# Substitutions in a nanobody modelled against an Entamoeba Roadblock/LAMTOR2 domain-containing protein

The target was a Roadblock/LAMTOR2 domain-containing protein from Entamoeba.

Target sequence: MDSTTFCNELKQRIPGSIEVAMYNFNGVEIATSNEQQTNDNLKYFKEEEIYDNVAKFGRGKHSCSTIVMDDKTIMILTCGKIKVLISLQPLSNIGLVYSLLSSIQSSLSTIEI

Starting nanobody, numbered sequentially like the target: EVQVVESGGGLVQPGGSLRLSCAASGFSFGTEFLLMGWYRQAPGNQHERVAIITKSGRTNYPDSVKGRFTISRDNAKNTGYLQMNSLKSEDTAVYYCATTAQRPGEPPGNYWGQGTQVTVSS

All structures and binding changes were predicted by computation rather than measured.

## CDR1 and CDR3 around target Val68

In the L35A/T100R mutant, the predicted interaction with the target was greatly weakened relative to the starting design. Binder Leu35 in CDR1 had rested against target Val68, Met69 and Leu91, and Thr100 in CDR3 against Val68. The mutant could not be placed reliably. A charged arginine may have suited this nonpolar patch poorly, but the effects of the two substitutions were not separated.

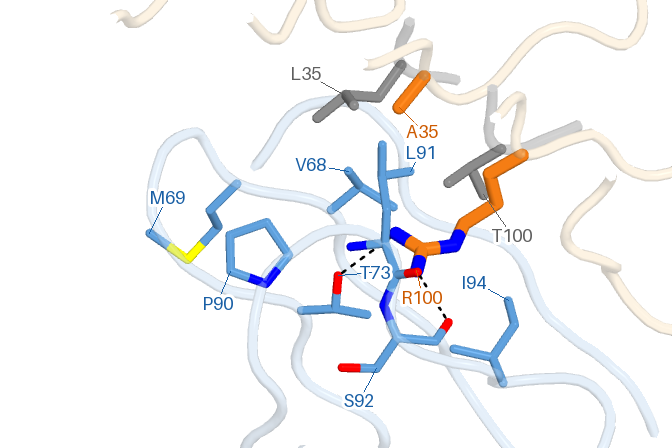
L35A/T100R near target Val68, Met69 and Leu91, with old side chains in gray, new ones in orange and target residues in blue. Here and below, any dashes link polar atoms that lie close in one sampled model; the text counts only contacts that most of the models share.

Predicted binding by T100S/E106H trailed that of the starting design. In CDR3, Thr100 had contacted target Val68, whereas Glu106 had only grazed target Phe57. No dependable bound structure emerged. Serine lacks the methyl group of threonine, so reduced nonpolar contact was one possible cause.

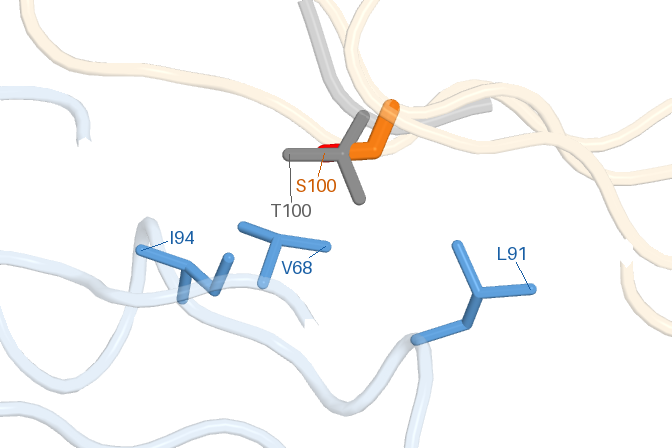
T100S near target Val68, Leu91 and Ile94.

L34G/G37A, compared with the starting design, was predicted to reduce affinity. In CDR1, Leu34 had lain against target Asn53, Ala55 and Val68, while glycine offered only a backbone hydrogen bond to Asn53. Binder Ala37 just reached target Leu91, probably too little to offset the missing leucine.

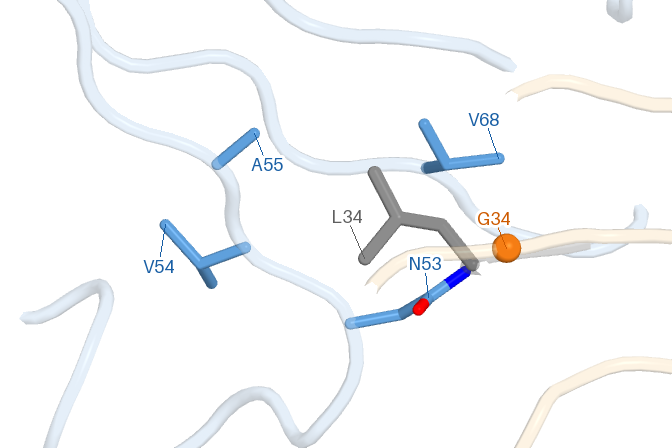
L34G near target Asn53, Ala55 and Val68.

## The target backbone at Lys56 and Ser92

K55Q/Q102E seemed to hurt modelled binding severely, and the starting design was retained. Binder Gln102 in CDR3 had touched target Ala55 and hydrogen-bonded to the Lys56 backbone, while Lys55 in CDR2 had scarcely met target Asp52. The mutant's placement was uncertain. Glutamate lacks the hydrogen-bond donor of glutamine, and both substitutions made the binder more negative, so either effect could have contributed.

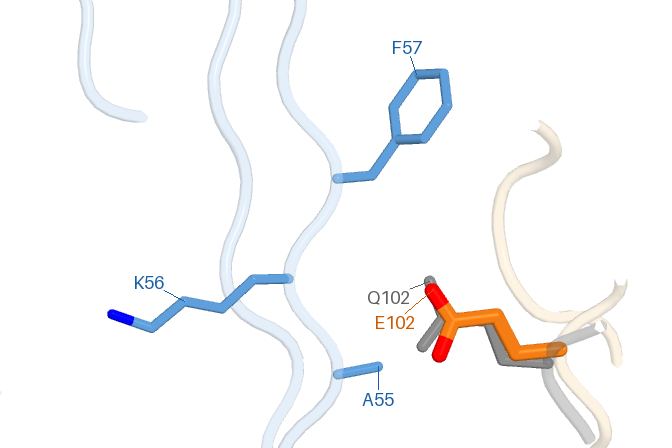
Q102E near target Ala55, Lys56 and Phe57.

The T100I/N110T mutant was classified as affinity-enhancing in the predictions and became the best design so far. In CDR3, Ile100 kept the contact with target Val68 and also reached Leu91, as might be expected of a larger nonpolar side chain. Binder Asn110 had hydrogen-bonded to the backbone of target Leu91 and Ser92, whereas Thr110 bonded to that of Ser92 and Ile94. Elsewhere, hydrogen bonds appeared from the binder Leu34 backbone to target Asn53 and from binder Tyr39 to the target Pro90 backbone, and binder Ala98 met target Leu91. Neither substitution could be credited alone.

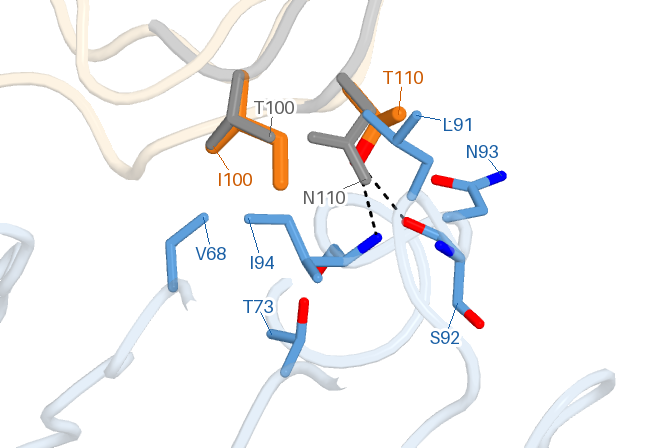
T100I/N110T near target Val68, Leu91, Ser92 and Ile94.

## The CDR3 prolines and the interface rim

For P108Y, the prediction was reduced binding relative to the best design so far. Binder Pro108 had nestled among target Ala55, Ile94 and Tyr98. Tyrosine retained only the Ala55 contact, and binder Gln102 lost its hydrogen bond to target Lys56, suggesting that the bulky ring shifted the loop.

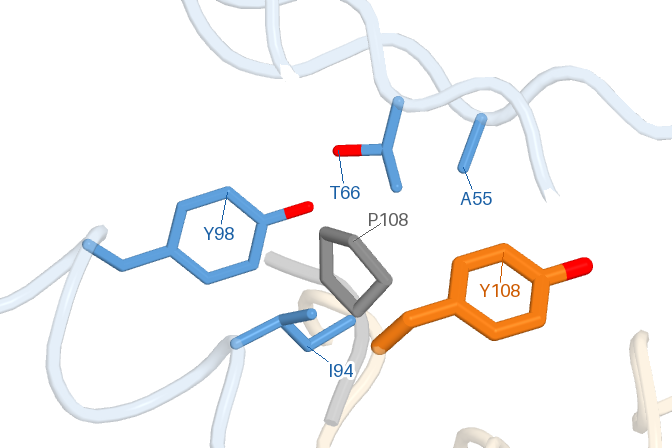
P108Y near target Ala55, Ile94 and Tyr98.

In the P107Y/G109P mutant, the computed interaction was much weaker than in the best design so far. Binder Pro107 had leaned on target Phe57 and Tyr98, and Gly109 had brushed target Ile94 and Gly95. No reliable complex was obtained. Moving a proline and removing a flexible glycine may have reshaped CDR3.

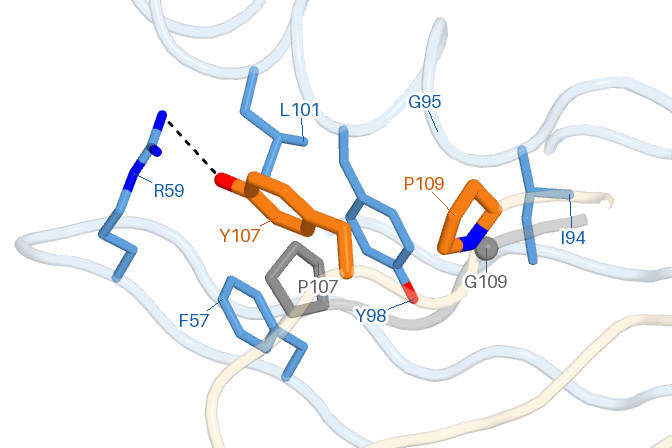
P107Y/G109P near target Phe57, Ile94, Gly95 and Tyr98.

Predicted binding by L35R/P107S fell far behind that of the best design so far, and the mutant's orientation was unresolved. Binder Leu35 had contacted target Val68 and Leu91, an unlikely setting for a charge. Serine also removed the proline ring that had faced target Phe57 and Tyr98. Either mismatch could have been responsible.

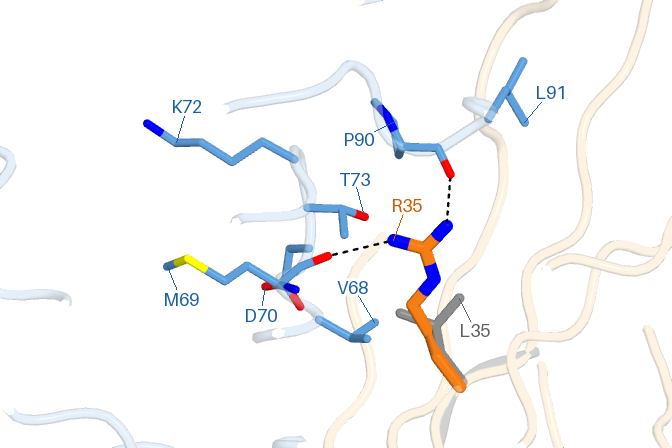
L35R near target Val68, Met69 and Leu91.

T54S, compared with the best design so far, was predicted to roughly preserve affinity and was not carried forward. Threonine and serine at this CDR2 position both made only marginal contact with target Asn53, so the methyl group apparently contributed little.

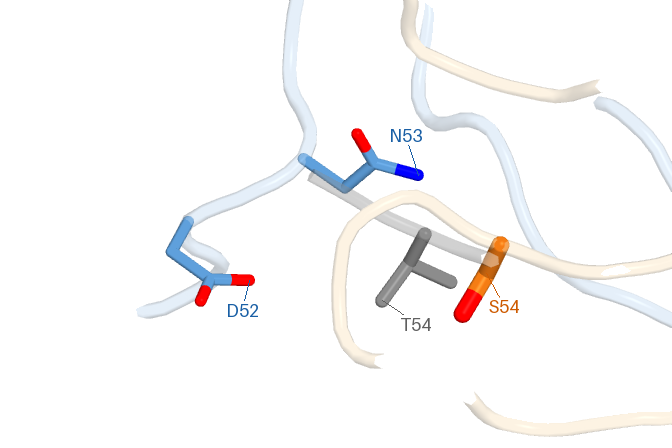
T54S near target Asp52 and Asn53.

P108E/T110N appeared to impair modelled binding greatly relative to the best design so far, and gave no trustworthy bound structure. Glutamate put a charge where binder Pro108 had met target Ala55, Ile94 and Tyr98, a plausible penalty on a largely nonpolar surface. Reverting binder Thr110, which had bonded to the target Ser92 and Ile94 backbone, may also have mattered.

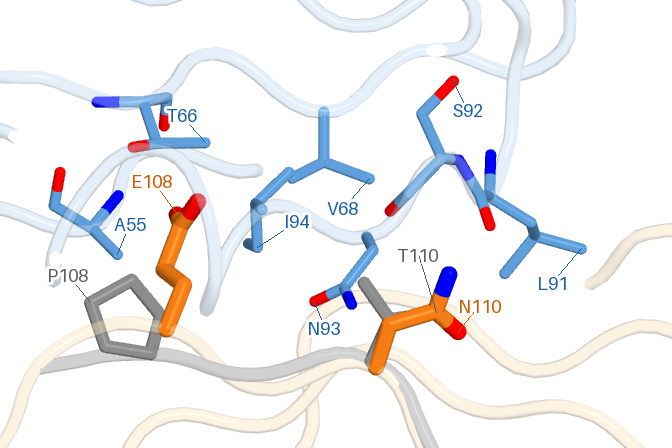
P108E/T110N, laid onto the earlier design's pose, near target Ala55, Ser92 and Ile94.

The E106R mutant was classified as about neutral for predicted affinity and was not retained. Like glutamate, arginine at this CDR3 position only skimmed target Phe57, which probably explained why charge reversal was tolerated.

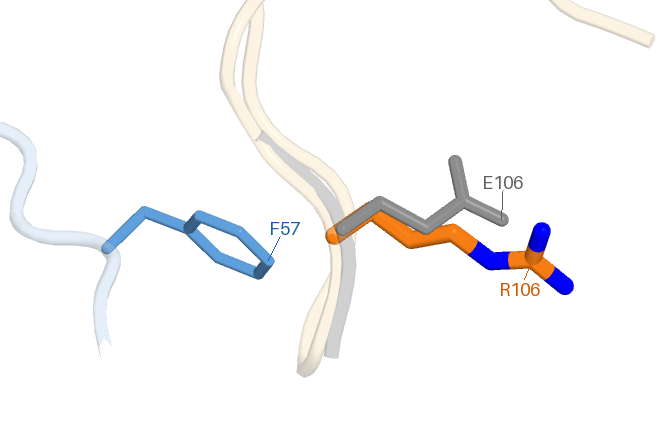
E106R near target Phe57.

## CDR2 and the other loops around target Asn53 and Val68

For T54L, the prediction was enhanced binding, and the substitution joined T100I/N110T in the best design so far. Binder Thr54 had hardly engaged target Asn53, whereas leucine settled against target Met69. Given the neutral result with serine, the gain probably came from a longer nonpolar side chain reaching the methionine.

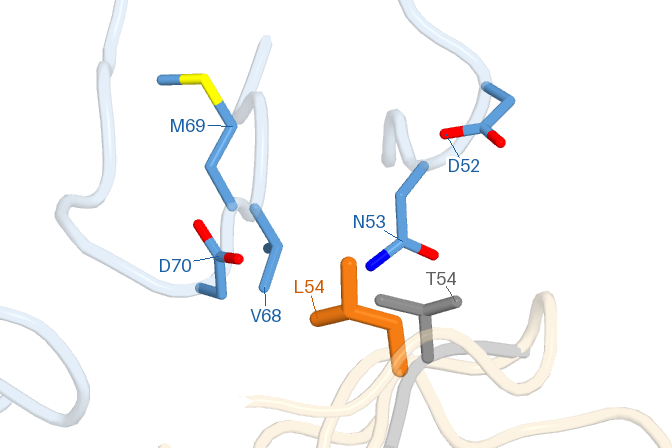
T54L near target Asn53, Met69 and Asp70.

In the K55Y mutant, the predicted interaction was weakened relative to the new best design. Both lysine and tyrosine at this CDR2 position merely grazed target Asn53, so the contacts did not explain the loss.

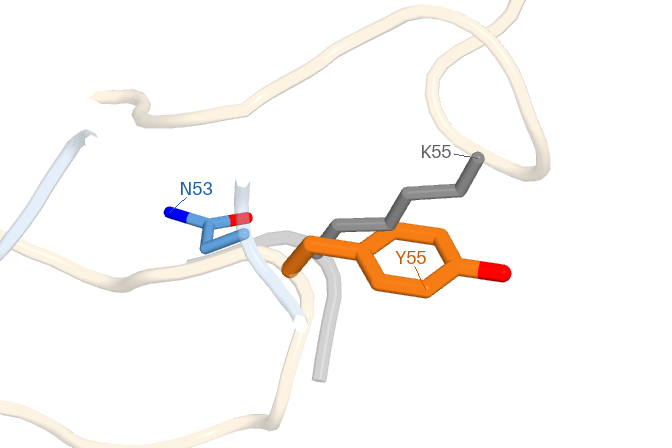
K55Y near target Asn53.

Computed binding by P108I trailed that of the best design so far by a wide margin. The mutant could not be positioned with confidence. The compact, rigid ring of binder Pro108 may have held CDR3 against target Ala55, Ile94 and Tyr98 in a way that nonpolar character alone could not.

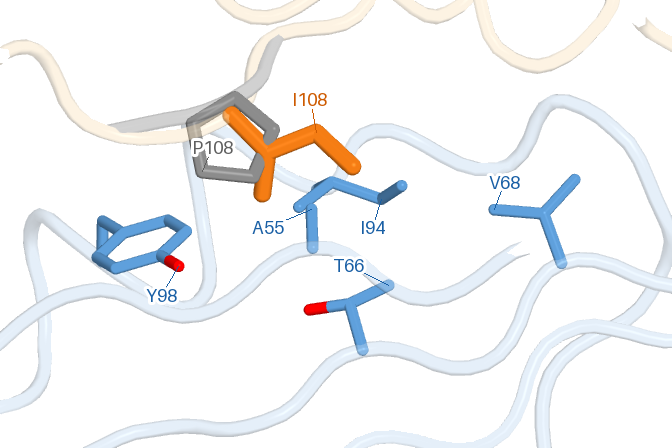
P108I near target Ala55, Ile94 and Tyr98.

L35A, compared with the best design so far, was predicted to enhance affinity and was carried forward. Binder Leu35 had pressed against target Val68 and Leu91, while alanine only brushed Val68. Binder Arg49, Ile52 and Lys55 gained contacts with target Pro90, Leu91 and Asn53, respectively, although binder Leu34 lost its packing against Asn53 and Thr110 against Leu91. The smaller side chain may have let the surfaces settle differently. This also pointed to T100R as the liability in L35A/T100R, though the backgrounds differed.

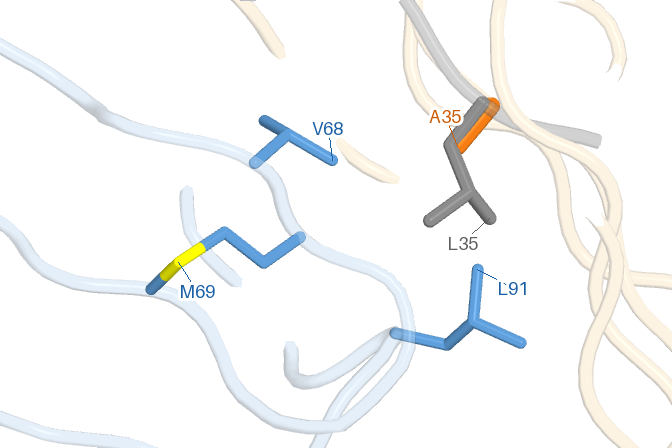
L35A near target Val68, Met69 and Leu91.

K55S/P108I seemed to hurt modelled binding severely relative to the best design so far. Binder Ser55 hydrogen-bonded to target Asn53, against which lysine had rested. Binder Ile108 kept the proline's partners and added target Thr66, and binder Ile100 reached target Ile94. These contacts did not explain the loss, but it agreed with the result for P108I alone.

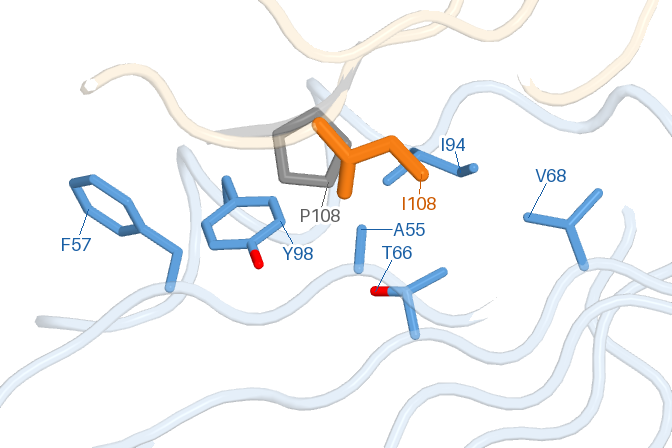
P108I near target Ala55, Thr66, Ile94 and Tyr98.

## The interface as a whole

The best design overall carried L35A/T54L/T100I/N110T. Its interface was modelled with confidence, and its predicted binding far surpassed that of the starting design.

Final sequence: EVQVVESGGGLVQPGGSLRLSCAASGFSFGTEFLAMGWYRQAPGNQHERVAIILKSGRTNYPDSVKGRFTISRDNAKNTGYLQMNSLKSEDTAVYYCATIAQRPGEPPGTYWGQGTQVTVSS

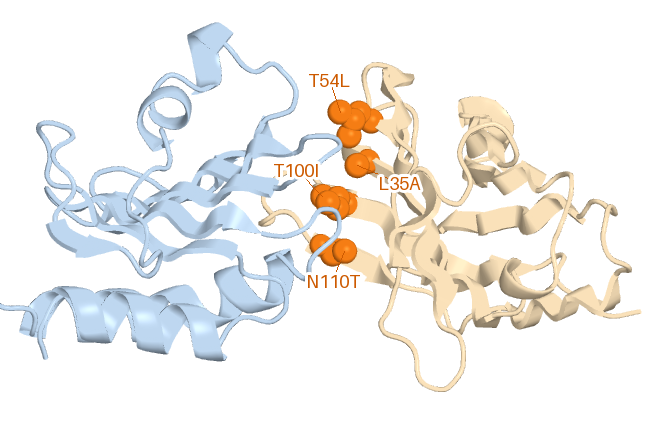
The final complex, with the target in pale blue, the binder in pale orange and the substituted side chains as orange spheres.

The predictions favored aliphatic binder side chains over target Val68, Met69 and Leu91, supplied by Leu34, Ile52, Leu54 and Ile100, with a small alanine at position 35. They also favored keeping binder Pro107 against target Phe57 and Tyr98, and especially Pro108 against Ala55, Ile94 and Tyr98. Neutral hydrogen-bonding side chains, binder Gln102 and Thr110, suited the target backbone at Lys56, Ser92 and Ile94. Binder Arg58 formed a salt bridge with target Asp70, although it was never varied.

The predictions disfavored replacing binder Pro108 or placing tyrosine at position 55. Less certainly, because the evidence came from paired substitutions, they argued against arginine at binder positions 35 and 100, glutamate at 102, and trimming the side chains at 34 and 100.